The target is a PEP-CTERM protein-sorting domain-containing protein from Pseudomonadota, possibly just one domain of it.

Target sequence: MNNFSKIAIAALTFGGSISAASAAGVITNITASGDGLGSFNYTIDDTNRVLDLTKVFNSVDPIVLTFTVEHSTGPGNPYTVKEAVINSSSQLWTDFHYTIGEPDRGNGVVFTQHNNSVLSGFSLDQSSGPRNLDFSGSLASGDPAVTAGFMISPFDPGQGNTMTFTITQAPTIGQVPPVPEPETYAMLLAGLGLMGVMVKGRNSKKSA

Starting antibody Fv, numbered sequentially along each chain: VH: EVQLVQSGAEVKKPGASVKVSCKASGYTFTDSGMHWVRQAPGQGLEWMGRINPYSGDTNYAQKFQGRVTMTRDTSISTAYMELSRLRSDDTAVYYCARGILDYWGQGTLVTVSS VL: QSVLTQPPSVSEAPRQRVTISCSGSSSNIGNLFVHWYQQLPGKAPKLLIYYNNNRAAGVSDRFSGSKSGTSASLAISGLQSEDEADYYCAAQDLFLGTIVFGGGTKLTVL

Here is the predicted structure of the unmutated complex.
């Protein structure tokens, strides 16, 4: 074993991307649960490594998505997640949070380049990291859906193996957060390169 | 009990503006979006826009962009829709509706005639 | 003009079943959810079905909703004369960033 291979593994300081297998596995199934669950739909485009998700919260309780991962025979690129989120909880949301539930020690699933993650009309909080995305803003019950964009790289479990991981999603209600600042829109625009084209509300404007 | 009570019918001349009010009760006004939908005589429902009553942020249908302004006064739980440069084809019943449009106001007839 | 397409009218005999269709696209019904509204003559619309197949409070179980692909259906069984109304589907549209309605369907109970 040469010193350069061991030194290159010191890039473990970048977390999951070095500790991961060289390629991500294939997501083959997504299920939804939790007391907040109203409705959930998904599609998987494994050729382009895109997940299109849509979910409705019927309460402010969490929704848990459970992802099934199998061995990839392709290039194993990270997945781009495009998600529509709908508030039907009858309560205003002032925050929205994503948290990865790690299923296995030493095989972390992370939000790849988490600082480029977006949720339309919200700002990404500095408390966010590789395993959590924290957004601040507002979404009234019955408002048009907001759209999220982020990347995940679930490590390949190897031939003949299956793994699962979770992403827990939960709003926070009733707080008095700051009104979204102009740089939130700048971060959203910068994040479009990461996620490809996102549909965004065309008629947004500030009230008098 | 959720109620949305709108201001009374109005008659306007072409080129004028109209401002319709919608007073909400029976729920926390800032928790749910407020939408405006109109219906011309003998026609279907047409979504005009919505306001987030907490933030004041709005979304308008493209057809009304530049002519419609939606506002609210949270101190009296009241939403407003103002439509400017009225034309005869703006004659309609204007509804407010909250949330997923689960509760509707009684409607406000706006007649635009010379 | 309407983004969602409904038949302009349907009719059926009392106690029978009728289905009202609503056709959209991937940017609305296909990827999101559909709601259904009943409008009695001279009245404001009333929510019947939300998020495809959930009945609103106080709505009879004679009303049901379903979705397949980019199309949705409202079914009314055991038709009664008081079911005569206009029926509208609605959905959010991610591309437009708005709510869109169907053109409405007049139900006549013969």

All structures and changes in binding described here come from prediction, not measurement.

## Variant 1

Q: In the starting design, our first reference, VH S32 in CDR-H1 only grazes target A140 and S141. Is VH S32L predicted to be harmful or helpful?

A: Neither, apparently, so the reference stays. Leucine packs against target S141, but the pose shifts and VH N52 loses its hydrogen bond to target D143. The gain and loss may cancel.

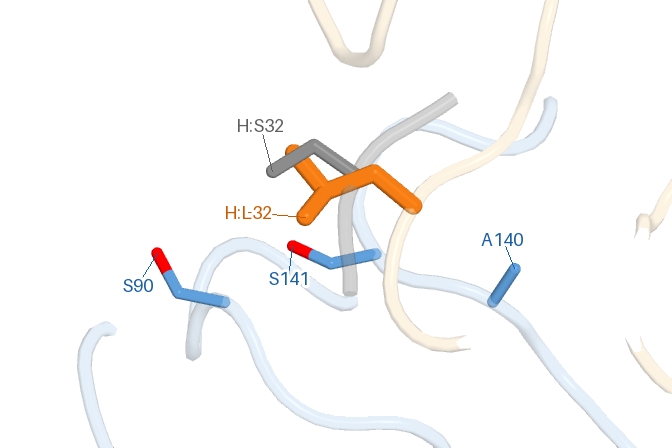
VH S32L near target S90, A140 and S141, with the old side chain gray, the new one orange and target residues blue. In every panel, a dashed line is a polar contact in that particular model; the discussion ignores those that don't recur across predictions.

## Variant 2

Q: VH D57 in CDR-H2 has no lasting contact with the target. Is predicted binding lost with VH D57F?

A: Yes, it declines, and the edit is dropped. Phenylalanine finds no partner either, while the binder moves and VL Q92 loses its hydrogen bond to the target D143 backbone. Any harm is probably indirect.

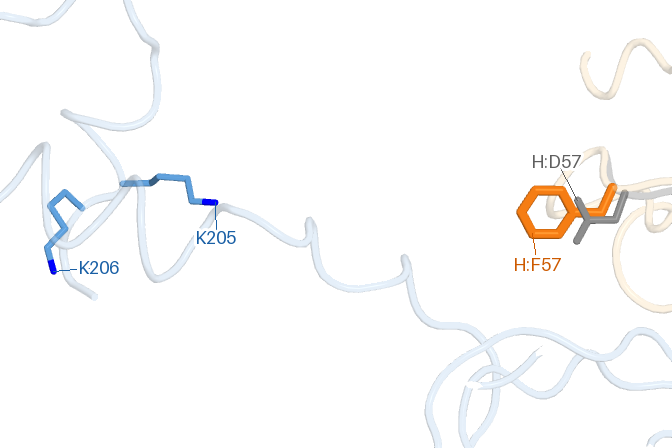
VH D57F, shown with target K205 and K206.

## Variant 3

Q: VH T58 in CDR-H2 makes no steady contact, and VH G99 in CDR-H3 brushes target S141 and G142. Would you keep the VH T58N + G99Q variant or drop it?

A: Drop it; predicted binding suffers badly. VH N58 stays out of contact, while VH Q99 packs against both target residues and hydrogen-bonds to S141. The pose shifts, perhaps to accommodate a long side chain where glycine had none, though neither edit can be blamed alone.

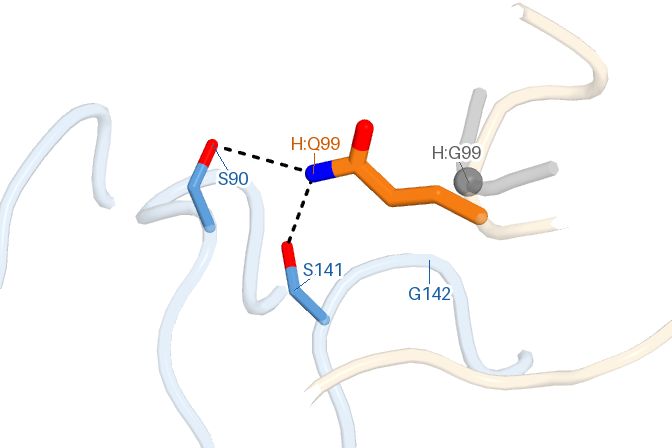
VH G99Q beside target S90, S141 and G142.

## Variant 4

Q: VH S32 grazes target A140 and S141. In CDR-L1, VL L32 lightly touches target T54, A84 and I86, and VL F33 packs against target S39, T54, V56 and I86. Assess whether VH S32P + VL L32K + F33V is likely to gain or lose affinity.

A: Likely to lose a great deal, so it is set aside. No reliable pose emerges, leaving the cause uncertain. Valine may be too small to cover the strand surface under the aromatic ring, and proline may distort CDR-H1.

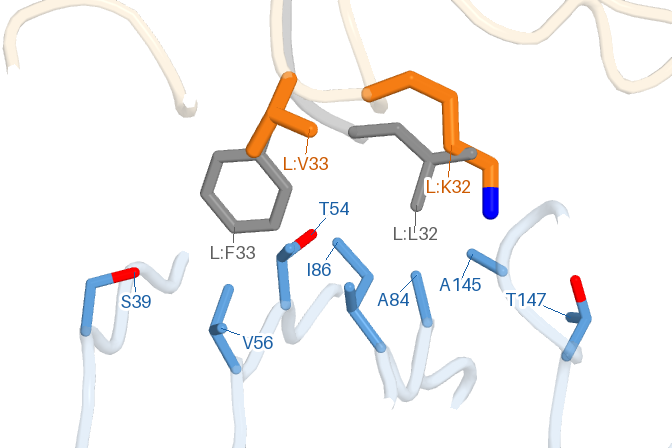
VL F33V and L32K near target S39, T54, V56, A84 and I86.

## Variant 5

Q: VH T30 in CDR-H1 just reaches target L92 and A140. Good or bad for predicted binding: VH T30I?

A: Neither good nor bad, and the reference stands. Isoleucine makes the same faint contacts, and VH Y54 leaves target P177 as the pose adjusts. Extra hydrophobicity probably earns little where so little is buried.

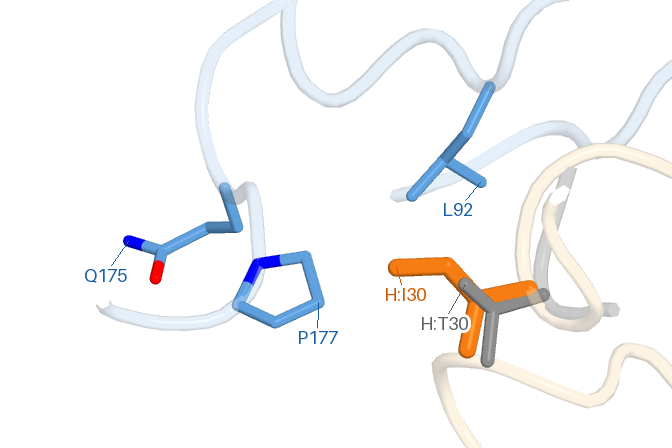
VH T30I near target L92, Q175 and P177.

## Variant 6

Q: VH G33 in CDR-H1 shares a backbone-to-backbone hydrogen bond with target S141. Is VH G33S predicted to be harmful or helpful?

A: Helpful, apparently, and this becomes the reference. Serine keeps that bond, adds hydrogen bonds to the backbone of target S141, G142 and D143, and packs against the latter two. VH R50 stops packing on target D143 in the shifted pose but keeps their salt bridge. A small hydroxyl seems well suited to this loop's exposed backbone groups.

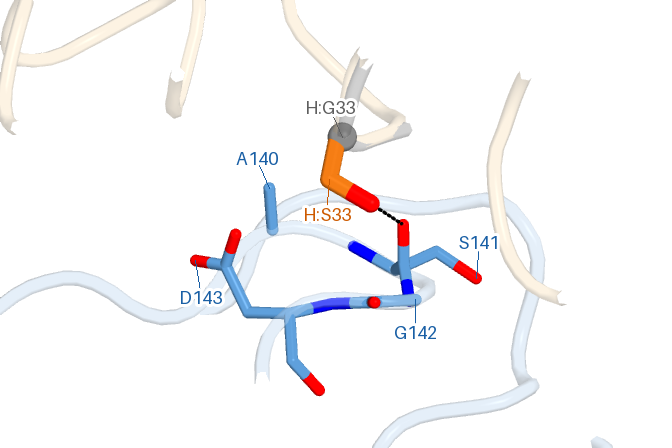
VH G33S beside target A140, S141, G142 and D143.

## Variant 7

Q: VH R50 in CDR-H2 forms a salt bridge with target D143 and rests on P144. VL L32 grazes target T54 and A84, and VL F33 covers target S39, N41, T54, V56 and I86. Is predicted binding lost with VH R50F + VL L32T + F33H?

A: Yes, it declines sharply, and the reference is retained. VH F50 packs on target D143 and P144 but cannot pair charges. VL T32 reaches target I86, yet VL H33 holds only V56, and VL Y51 slips off target V56 and I86. Losing the salt bridge and much hydrophobic packing probably explains the drop, in unknown shares.

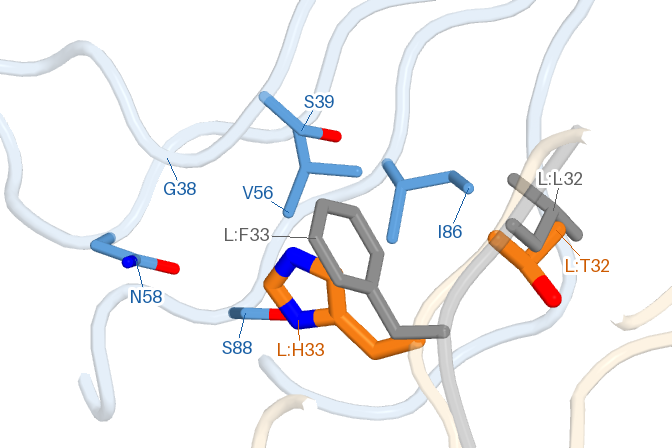
VL F33H and L32T near target S39, V56, I86 and S88.

## Variant 8

Q: VL L94 in CDR-L3 makes glancing contact with target T147. Would you keep the VL L94Q variant or drop it?

A: Drop it; modelled binding suffers. Glutamine touches the same residue just as lightly, and VL Q92 loses its hydrogen bond to the target D143 backbone. Leucine may help support CDR-L3, but the contacts give no firm explanation.

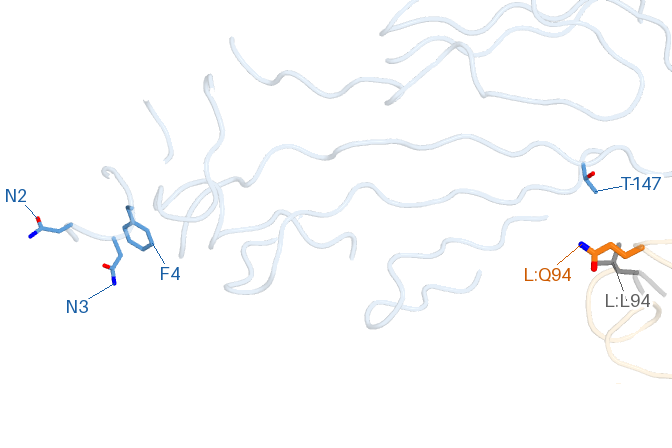
VL L94Q with target N2, N3, F4 and T147.

## Variant 9

Q: VH T30 grazes target L92 and A140, VH R50 pairs with target D143 and rests on P144, and VH N52 in CDR-H2 hydrogen-bonds to target S138 and D143. Assess whether VH T30W + R50H + N52S is likely to gain or lose affinity.

A: Likely to lose heavily, so the reference holds. Tryptophan packs against target P177 and P178, but histidine keeps only the P144 contact and serine only the D143 bond. VH S33 also loses a hydrogen bond to the target S141 backbone. New packing at the edge seems a poor trade for the polar network around this loop.

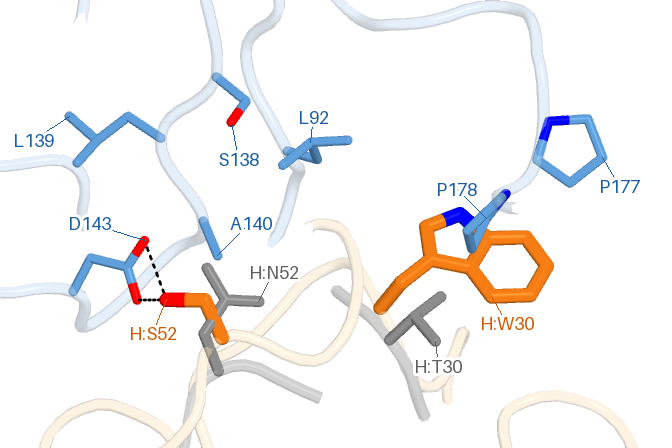
VH T30W and N52S near target L92, S138, D143, P177 and P178.

## Variant 10

Q: VH I100 in CDR-H3 brushes target S88 and G142, and the backbone of VL N31 in CDR-L1 hydrogen-bonds to target T54. Good or bad for predicted binding: VH I100D + VL N31K?

A: Good, and both edits enter the reference. Aspartate hydrogen-bonds to target S88, while lysine keeps the backbone bond and forms a salt bridge with target D52. VL L94 also settles onto target T147. Either new polar pairing could account for the gain, which comes despite VH S33 losing its packing on target G142 and VL Q92 losing its bond to the target D143 backbone.

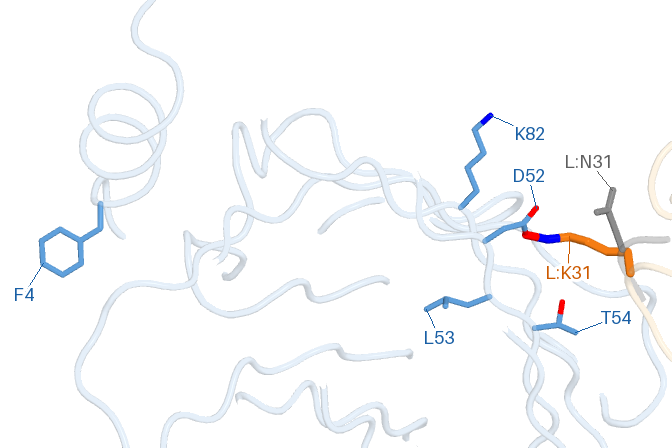
VL N31K near target D52, L53, T54 and K82.

## Variant 11

Q: VH S32 lightly touches target S90, A140 and S141, while VH Y103 in CDR-H3 has no steady contact. Is VH S32T + Y103N predicted to be harmful or helpful?

A: Neither, apparently, and neither edit is kept. Threonine repeats serine's faint contacts, and asparagine stays clear of the target. The shifted pose costs VL Q92 its packing on target A145 and VL L94 its packing on T147, seemingly with little consequence.

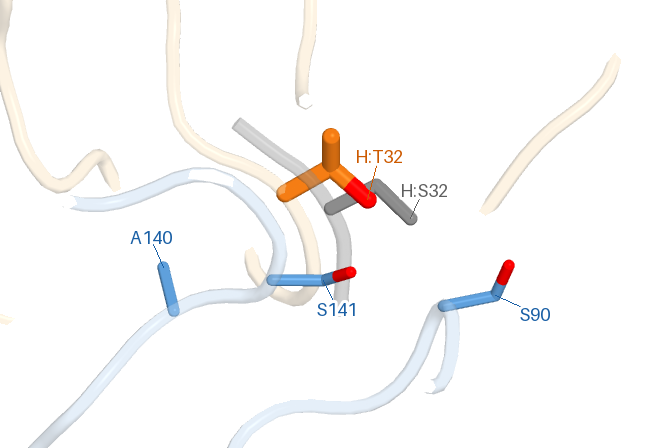
VH S32T beside target S90, A140 and S141.

## Variant 12

Q: VH S32 still grazes target S90, A140 and S141, and VL F95 and I99 in CDR-L3 make no lasting contact. Is predicted binding lost with VH S32F + VL F95E + I99T?

A: No, it's gained, and all three edits join the reference. Phenylalanine packs against target S90 and S141, though VL Q92 stops packing on target A145. The ring may span a gap that leucine and threonine could not. The VL edits make no steady contact but could act indirectly, so the credit remains unassigned.

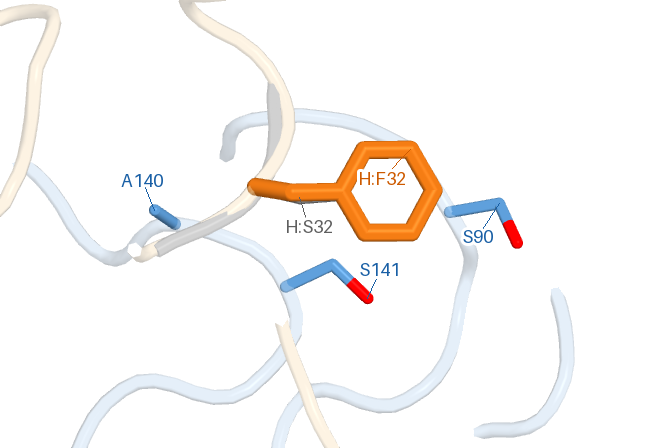
VH S32F beside target S90, A140 and S141.

## Variant 13

Q: VH G99 lies in light contact with target S141 and G142. Would you keep the VH G99E variant or drop it?

A: Drop it; predicted binding suffers severely, and no trustworthy pose is found. Together with the earlier glutamine variant, this suggests there is little room for a long side chain. Glutamate's charge near target D143 may add to the problem.

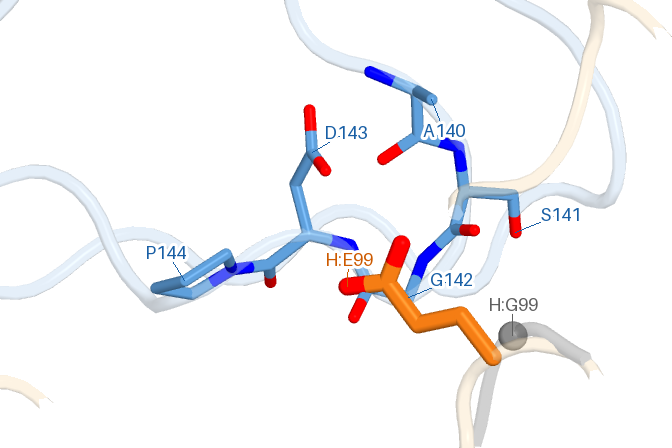
VH G99E with target S141, G142, D143 and P144.

## Variant 14

Q: VH D31 in CDR-H1 packs on target Q91 and hydrogen-bonds to the backbone of target L92 and S141. VH Y54 in CDR-H2 packs on target L92 and S138. Assess whether VH D31P + Y54R is likely to gain or lose affinity.

A: Likely to lose affinity, so the reference is unchanged. Proline keeps the target Q91 and S141 contacts but not the L92 bond, and arginine packs only on L92. The missing carboxylate, the missing ring or both may be responsible.

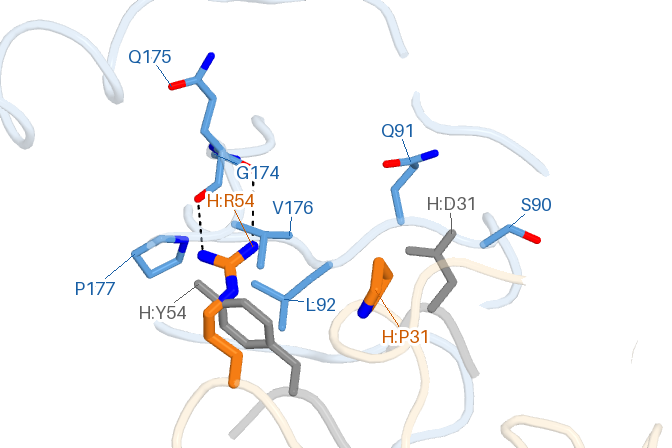
VH Y54R and D31P near target Q91, L92, Q175 and P177.

## Variant 15

Q: VH D100 hydrogen-bonds to target S88. In CDR-L3, VL Q92 packs on target P144 and bonds to the A145 backbone, and VL L94 packs on target T147. Good or bad for predicted binding: VH D100Q + VL Q92Y + L94Y?

A: Very bad, and it is discarded. VH Q100 packs on target S88 and G142 without the hydrogen bond, VL Y92 keeps only P144, and VL Y94 loses steady contact. VH N52 gains packing on target D143, but that probably cannot replace the lost polar pairings.

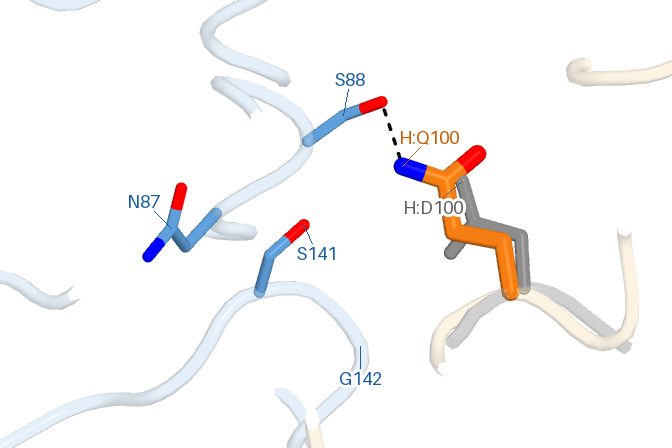
VH D100Q near target N87, S88, S141 and G142.

## What the target wants

The best design is variant 12, predicted to bind far better than the start. It carries VH S32F + G33S + I100D and VL N31K + F95E + I99T.

Final sequence: VH: EVQLVQSGAEVKKPGASVKVSCKASGYTFTDFSMHWVRQAPGQGLEWMGRINPYSGDTNYAQKFQGRVTMTRDTSISTAYMELSRLRSDDTAVYYCARGDLDYWGQGTLVTVSS VL: QSVLTQPPSVSEAPRQRVTISCSGSSSNIGKLFVHWYQQLPGKAPKLLIYYNNNRAAGVSDRFSGSKSGTSASLAISGLQSEDEADYYCAAQDLELGTTVFGGGTKLTVL

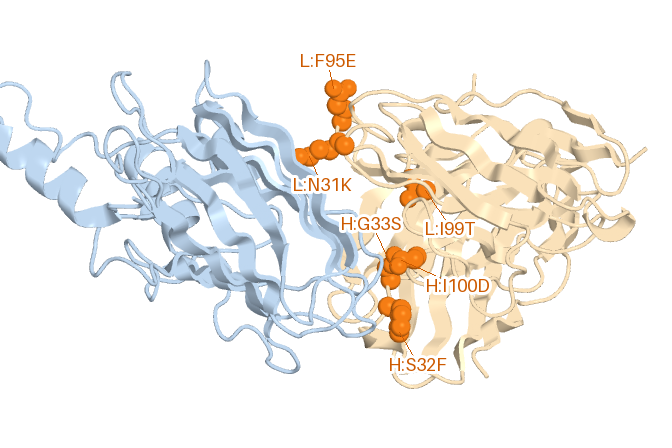
The whole final complex, with the target pale blue, the binder pale orange and side chains that differ from the start as orange spheres.

The predictions favor polar partners for the target loop from S138 to A145. A small hydroxyl at VH 33 is the only improvement isolated to one edit. Around it, VH H35 and VL Q92 bond to the loop's backbone, VH N52 bonds to target S138 and D143, and VH R50 supplies a positive charge for D143.

On the target's strands, the models favor broad aromatic rings, VL F33 and Y51, over V56 and I86, with VL K31 facing D52 and VL L94 beside T147. Along the target loop from S88 to L92, they favor aspartates at VH 31 and 100 and aromatics at VH 32 and 54. Most of these preferences rest on combined edits or modelled contacts alone.

The predictions argue against long side chains at VH G99, phenylalanine at VH 57 and glutamine at VL 94. They also discourage removing the charge at VH 50, shrinking VL F33, or trading established hydrogen bonds for extra bulk.